# Shaping a minibinder against an MqsA family antitoxin

The starting design is a 66-residue minibinder that lays its third strand alongside a strand of its target, a type II toxin-antitoxin system MqsA family antitoxin from Collinsella. All structures and binding outcomes here are computed predictions, not laboratory measurements.

Target sequence: MRCMECGKEMQFTTAPMTEIYRGEKITVKGIEHYVCECGNDEMTTTEATKLAHALASQYAKAHELLSPSDIKDLRSDLGLTQHEFESLLGVSKPTASRWENGASQQSITANNLMKLIRDVPEVRTYLGLSSGEMASRLNASRFSVILGGEAPAYRDSAPLADENAFRLEM

Starting design: MNRYMLFIKSGDGGYRFYVLYRLDEDTGEFSPVRDDRGIIYFATLADAVEYAERNNYPEFRIRRLV

In silico complex, binder last:
């Protein structure tokens, strides 16, 4: 295969490739590509697509991301439309559709929030998600919390860059 | 690689850019994908592949620069 830049014959290789995906270095094995003495390398449609999918897959595994079907199942189990789900999570349209179709991958933050909603009943109670209250979930602003016996103000005062808040996130 | 392209690191610790080539159906040759500002340089491989898929290019190559 000849280099697109210099026209010289390139050397075939399957040497591991390290790429940046979402700010992280991920090494992928078994991708066919061609290296030119000019320092550049090239890959075909099939191998470039394979590499992109492997990066997303390894990132998802490393961070235990919910799959597109996991996200759809969660939303369906909650009885929410995509729009209601977006409102619940504080994300814009059409984010839920793109996650469920595999067109985009959720952030770690959104992922962890979805896992908490799925796995922790107290989180569902806090968000007003109960089996008999599906119609009341349509507006995320209705989750502004005034708890009758508690001191809700300091719950709202959590500082954004507080080192103590950072430790709690661990 | 264009000599005037000073690439700012985006958290990867190195300079790595990608040029997407598509098959020109009229000539049968691969040519670099362009927008209204010239050749598009992608900061990541995933961005280049996503662009090609979004635009439904059936045949493309990606050149990794460094």
């Amino acid at each position: 295969m000849r280099c697109m830049e210099c026209g010289k014959e390139m050397q075939f290789t399957t040497a591991p490739m390290t790429e940046i995906y979402r700010g992280e270095k991920i090494t992928v094995k078994g991708i066919e590509h061609y290296v030119c003495e000019c320092g550049n390398d090239e890959m075909t449609t099939t191998e470039a697509t394979k590499l992109a999918h492997a990066l997303a897959s390894q990132y998802a595994k490393a961070h235990e991301l919910l799959s597109p079907s996991d996200i759809k199942d969660l939303r369906s189990d909650l009885g929410l439309t995509q729009h209601e789900f977006e409102s619940l999570l504080g994300v814009s349209k059409p984010t839920a559709s793109r996650w469920e179709n595999g067109a985009s991958q959720q952030s770690i933050t959104a992922n962890n929030l979805m896992k908490l909603i799925r796995d922790v009943p107290e989180v569902r109670t806090y968000l007003g998600l109960s089996s008999g209250e599906m119609a009341s979930r349509l507006n995320a602003s209705r989750f502004s919390v005034i708890l009758g016996g508690e001191a809700p103000a300091y719950r709202d005062s959590a500082p954004l860059a507080d080192e103590n808040a950072f430790r709690l996130e661990m | 690689m264009n000599r005037y392209m000073l690439f700012i690191k985006s958290g990867d610790g190195g300079y790595r850019f990608y040029v997407l080539y598509r098959l020109d159906e009229d000539t049968g040759e691969f040519s670099p994908v362009r927008d209204d500002r010239g050749i598009i340089y992608f900061a990541t491989l995933a961005d280049a592949v996503e662009y090609a898929e979004r635009n439904n290019y059936p045949e493309f190559r990606i050149r990794r620069l460094v």

Binder residues F60, I62 and R64 form backbone hydrogen bonds with target T45, M43 and D41, respectively. Nearby, L45, A46 and V49 of the binder's first helix rest on a largely hydrophobic patch made of target Y21, M43, A48, L51 and A52. Each variant is built on the best design so far, initially this one, and compared with it. Substitutions always refer to the binder.

## The pairing strand and its surroundings

Does R61W leave predicted binding unchanged?

Result: No, predicted binding goes down. On the third strand, R61 lies against target M1 and M4, but with tryptophan the binder cannot be placed reliably. A rigid double ring may fit poorly where a flexible arginine can follow the surface. R61 stays.

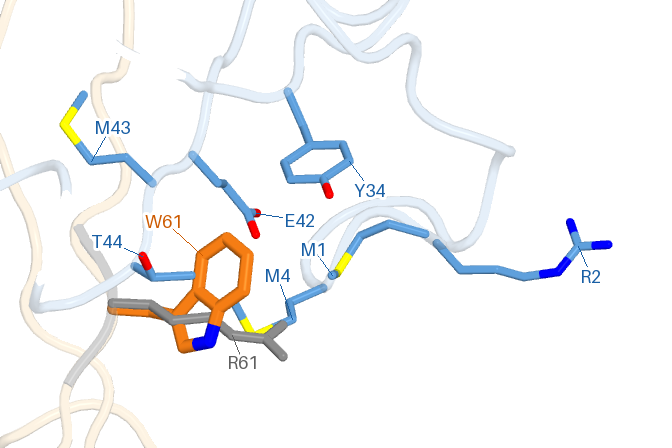
R61W near target M1, M4, E42 and T44, with the old side chain gray, the new one orange and target residues blue. These views use one predicted model apiece and draw its polar contacts as dashes; the description keeps to bonds found in a majority of the models.

True or false: the D35N variant and the best design so far are predicted to bind about equally?

Result: True. Neither residue at this loop position keeps contact with the target, which may be why removing the charge matters little. Elsewhere, binder R54 comes near the like-charged target R98, and binder R63 leaves target N40. The substitution is not kept.

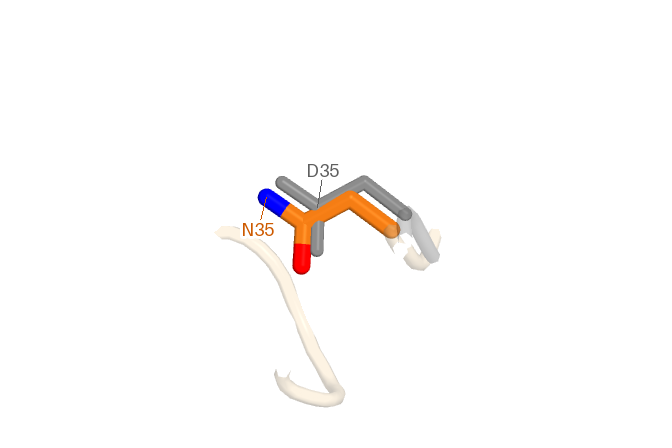
D35N, with no target residue close enough to draw.

Is the F60Y+R64K variant a stronger predicted binder than the best design so far?

Result: No, weaker. F60 holds target T45 at one end of the paired strand, while R64 forms salt bridges with target E19 and D41 at the other. Although both substitutions are conservative, the variant has no dependable docking arrangement. Neither can be blamed individually, and the pair is dropped.

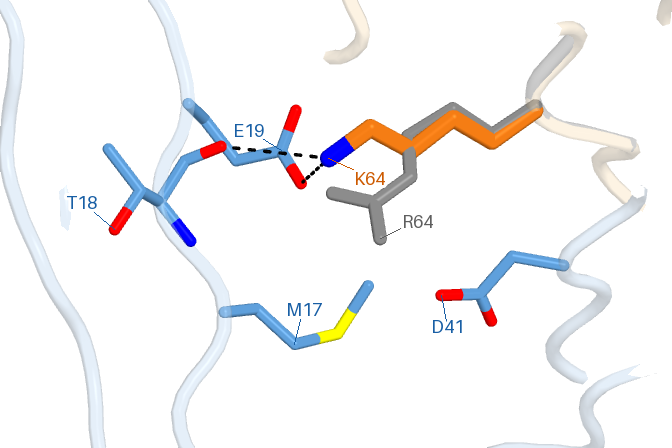
R64K beside target M17, T18, E19 and D41.

Would A46M+I62V+R64K be expected to disrupt binding?

Result: No, it enhances predicted binding. In the helix, A46 reaches only target Y21, whereas the longer M46 also covers target A52 and L55. V62 preserves isoleucine's backbone bond to target M43 and its contact with target A48. K64 keeps the salt bridge to target E19, loses the one to target D41 and adds a hydrogen bond to the backbone of target T18. Binder E50 loses its salt bridge to target R98.

Fuller hydrophobic coverage is a plausible reason for the gain, though no substitution is tested alone. All three are carried forward.

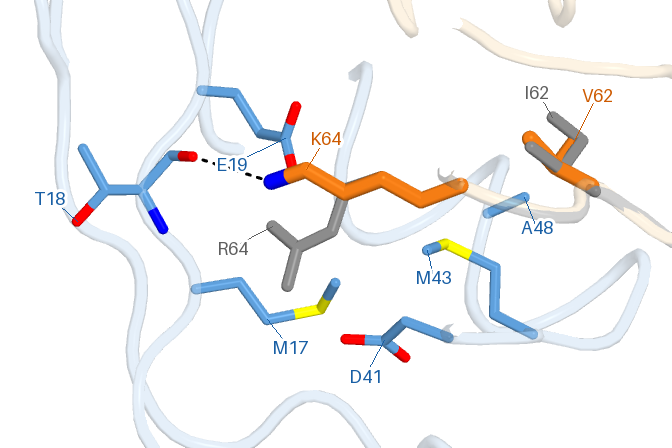
R64K and I62V with target T18, E19, D41, M43 and A48.

Does P58T+V62I push predicted affinity up or down?

Result: Neither direction, it seems. Proline and threonine at loop position 58 both only graze target T45. Restoring isoleucine at 62 preserves the contacts with target M43 and A48, suggesting that either beta-branched residue suits this strand position. P58 and V62 remain.

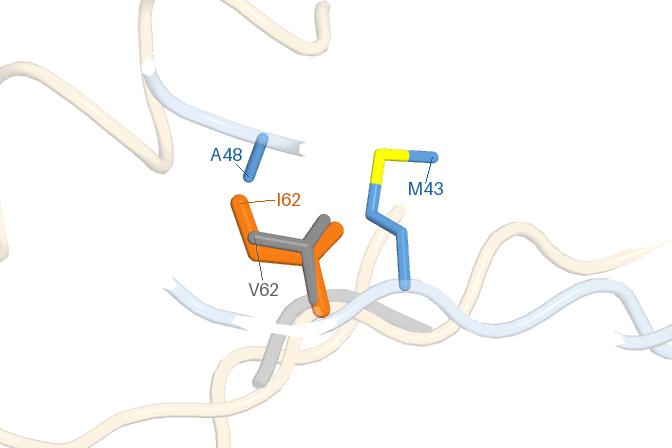
V62I next to target M43 and A48.

Does N2S leave predicted affinity intact?

Result: Yes, it is intact. Neither asparagine nor serine in this amino-terminal loop engages the target consistently, so the exchange probably has little to disturb. N2 is retained.

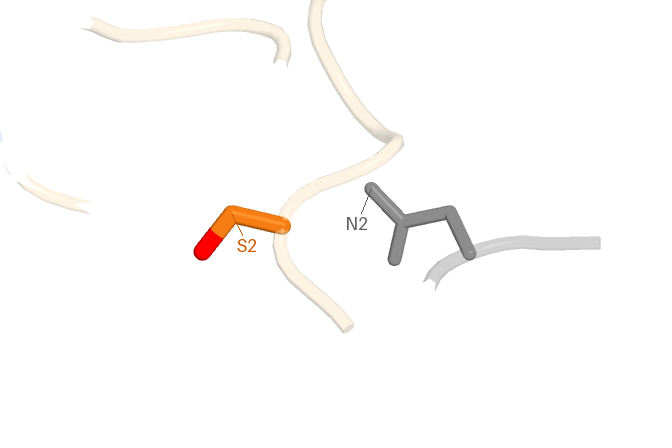
N2S, with the old binder overlaid on the new pose and no target residue near enough to show.

## The helix face and the strand's side chains

Does L45S+L65V leave modelled binding unchanged?

Result: No, modelled binding falls sharply. In the helix, L45 sits against target E19, M43 and L51, while the small, polar S45 only hydrogen-bonds to target E19. Strand position 65 skims target N40 with either side chain. The binder shifts, bringing its M46 onto target A56 and its V49 onto target T49, but breaking the salt bridge from its K64 to target E19.

Lost hydrophobic burial at 45 is the likelier cause, although L65V may contribute. Both are discarded.

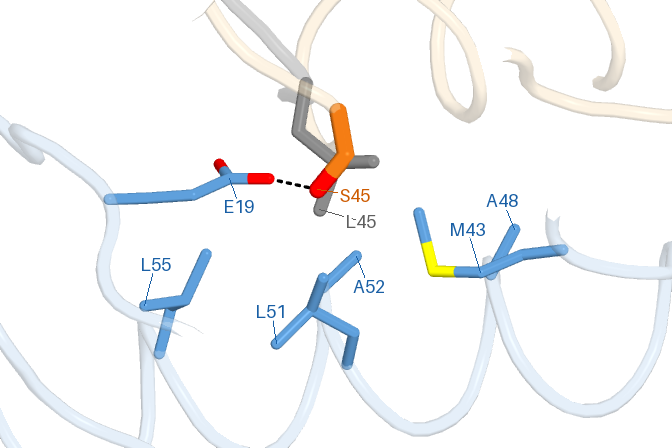
L45S facing target E19, M43, L51 and A52.

True or false: the R61L variant and the best design so far are expected to bind about equally?

Result: False; the variant is predicted to bind far worse. Arginine rests on target M1 and M4, while leucine leaves the binder's placement uncertain. Since tryptophan also does poorly, hydrophobicity alone seems insufficient beside these methionines, and arginine's reach or charge may matter. R61 stays.

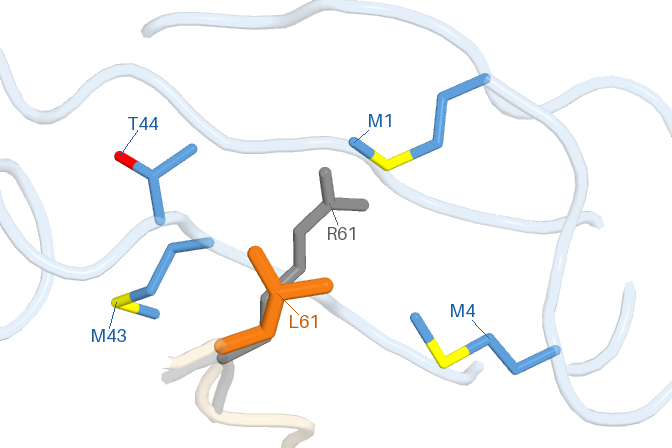
R61L near target M1, M4, M43 and T44.

Is the R63V variant predicted to bind more strongly than the best design so far?

Result: Yes, more strongly. Valine gives up arginine's salt bridge with target E5, keeps target N40 and E42 as neighbours and adds target M4. As the binder resettles, its Y4 replaces its Y18 in hydrogen-bonding to target E19, and its M5 meets target E5. Valine's preference for strands and its compact nonpolar surface may outweigh the lost charge pair. R63V is carried forward.

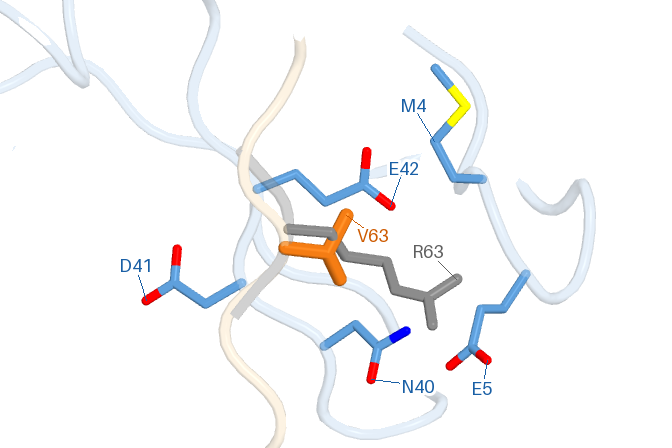
R63V among target M4, E5, N40 and E42.

Would V66N be expected to disrupt binding?

Result: No, predicted binding looks undisturbed. The terminal valine brushes target G39, and asparagine brushes both that residue and target N40. The binder moves, but such light contacts apparently count for little. V66 stays.

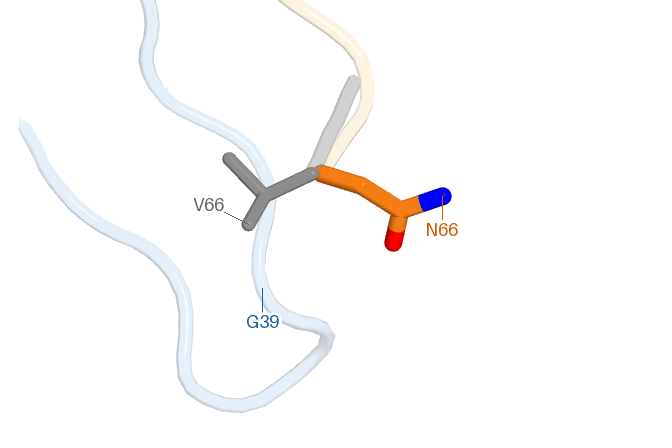
V66N beside target G39.

Which way, if either, does R3K+L45F+L65R move computed affinity?

Result: Neither, it seems. F45 keeps leucine's contacts with target M43, L51 and A52 and adds target E19, A48 and L55. L65 hardly reaches target E5 and N40, whereas R65 forms a salt bridge with that glutamate. Loop position 3 makes no lasting contact before or after.

The binder also shifts, drawing its V49 off target A48 and A52 and its V62 off target A48. Gains and losses may balance, and the variant is not adopted.

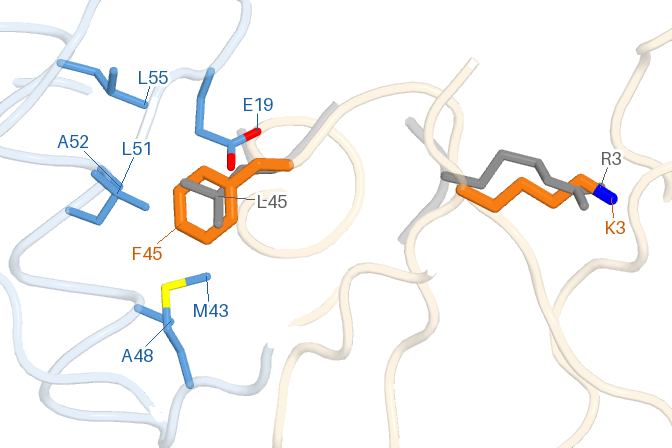
L45F and R3K, with target E19, M43, A48, L51, A52 and L55.

Does L45F+L65R leave predicted affinity where it is?

Result: No, predicted affinity increases. The broad F45 ring again covers more of the hydrophobic patch than leucine, and R65 turns a glancing contact into packing and a salt bridge with target E5. In the adjusted pose, binder Y18 returns to target E19 and binder Y21 meets target M4, while binder Y4 and M5 let go.

Both substitutions are carried forward, their separate contributions unknown. The previous variant differs only by R3K, which therefore appears to cancel the gain, though no direct contact explains how.

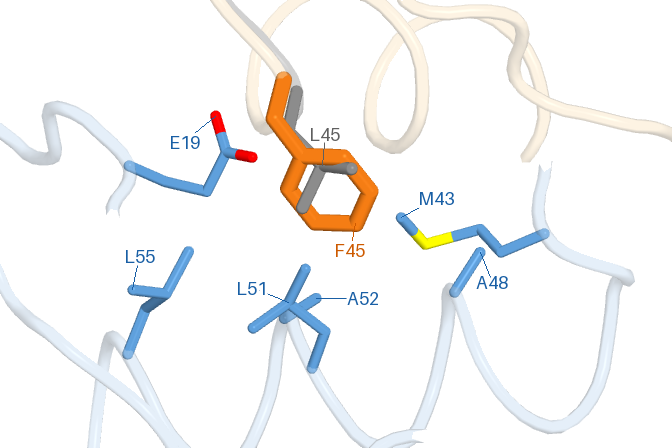
L45F against target E19, M43, A48, L51, A52 and L55.

## The loops and the wider sheet

Does K9D leave computed binding unchanged?

Result: Yes, essentially unchanged. This loop position has no stable target partner as lysine or aspartate, which probably explains why charge reversal is tolerated. K9 is retained.

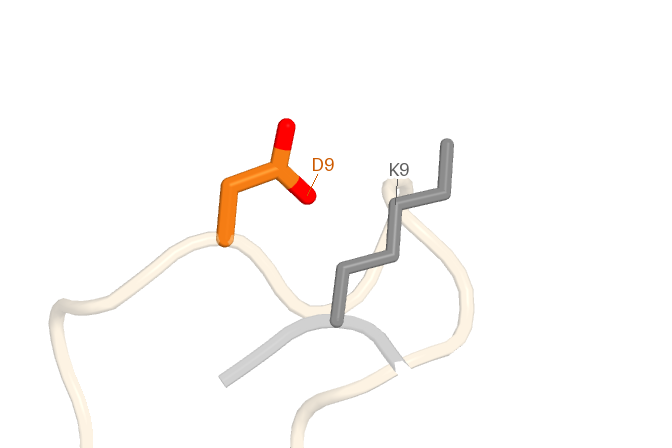
K9D, with the old binder overlaid on the new pose and no target residue within drawing range.

True or false: the G11S variant and the best design so far have about equal predicted affinity?

Result: False; the variant's predicted affinity is lower. Neither loop residue holds the target, yet the binder repositions. Its Y18 leaves target E19 and its Y21 leaves target M4, while its Y4 and M5 pick up target E19 and E5. The effect seems indirect: glycine may allow a loop shape that serine disfavors. G11 stays.

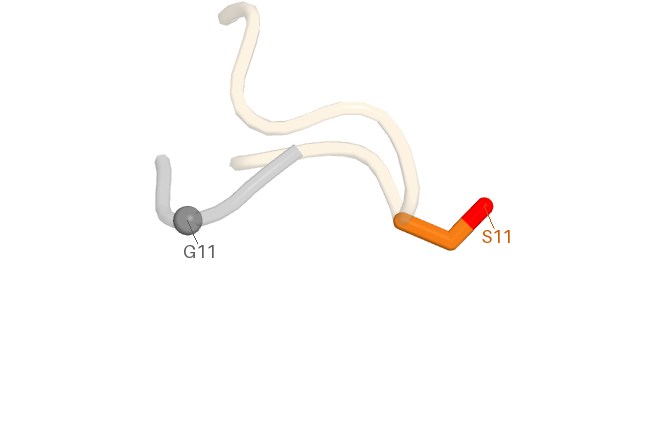
G11S, with the old binder superimposed on the new pose and no target residue close enough to appear.

Is the V19H+V62Y+V66H variant a stronger predicted binder than the best design so far?

Result: No, far weaker. On the first strand, H19 only grazes target E5, as valine does. Y62 keeps the backbone bond to target M43 and adds packing against target M43 and A48, while H66 adds a backbone bond to valine's partner, target G39. However, the binder shifts, and its Y21, F45 and V63 lose their packing against target E5, M43 and M4, respectively.

A bulky tyrosine may wedge the surfaces apart, but the three effects cannot be separated. None is kept.

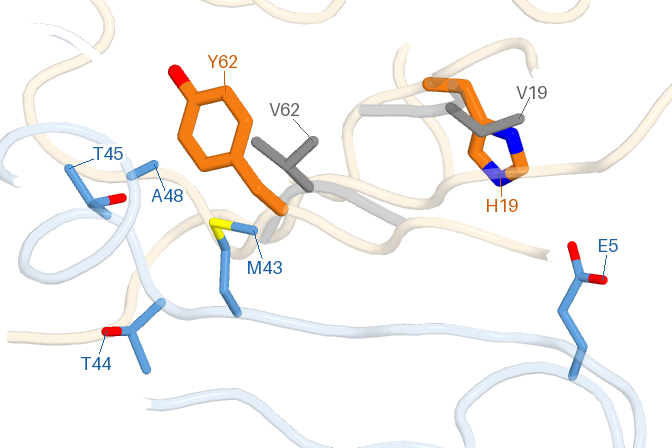
V62Y and V19H with target E5, M43, T45 and A48.

Would Y18K+F30I+T44F be expected to disrupt binding?

Result: Yes, predicted binding weakens. On the first two strands, Y18 hydrogen-bonds to target E19 and F30 leans on target M4; neither replacement keeps a steady contact. In a loop, F44 settles on target I20, which threonine scarcely reaches. Binder Y21 loses target M4 and E5, while binder Y4 and M5 gain target E19 and E5.

Losing two aromatic contacts may outweigh the new packing, though no single cause is isolated. The variant is set aside.

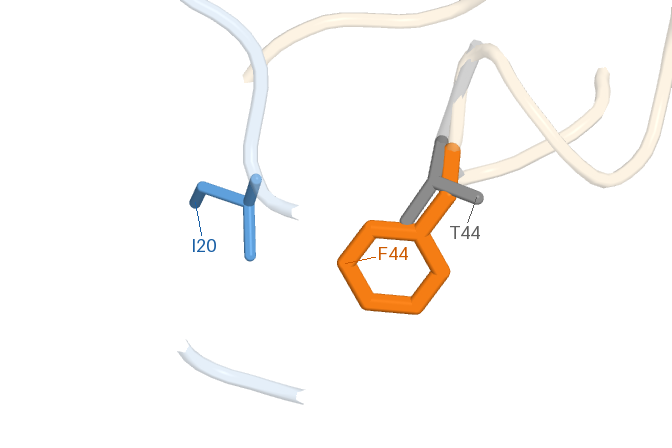
T44F beside target I20.

## The whole interface

The best design overall carries L45F+A46M+I62V+R63V+R64K+L65R. It is predicted to bind far better than the starting design, with a confidently modelled interface.

Final design: MNRYMLFIKSGDGGYRFYVLYRLDEDTGEFSPVRDDRGIIYFATFMDAVEYAERNNYPEFRVVKRV

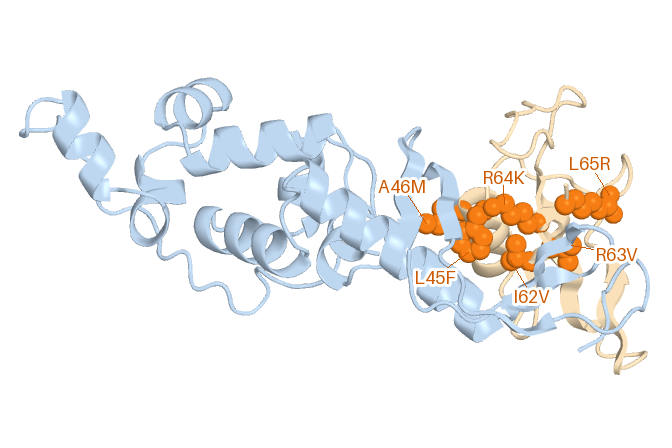
The final complex, with the target pale blue, the binder pale orange and side chains that differ from the start as orange spheres.

The predictions favor a binder strand whose positions 60, 62 and 64 pair with the backbone of target T45, M43 and D41. Along it, they favor arginine at 61, which in the final design lies on target M1 and M4 and forms a salt bridge with target E42. Valine or isoleucine suits 62, and valine is preferred to arginine at 63. Positive side chains at 64 and 65 complement target E19 and E5.

On the helix, the favored design places large hydrophobic residues, F45 and M46, over the patch around target M43, L51, A52 and L55, although each arrives with other substitutions. Binder Y18, Y21 and F30 add aromatic contacts with target E19, E5 and M4.

The predictions argue against tryptophan or leucine at binder position 61 and serine at 11. Less directly, since these come with other substitutions, they discourage a small polar residue at 45, a bulky ring at 62, lysine at 3 and removal of the aromatics at 18 and 30. The substitutions tried at loop positions 2, 9 and 35 make little predicted difference.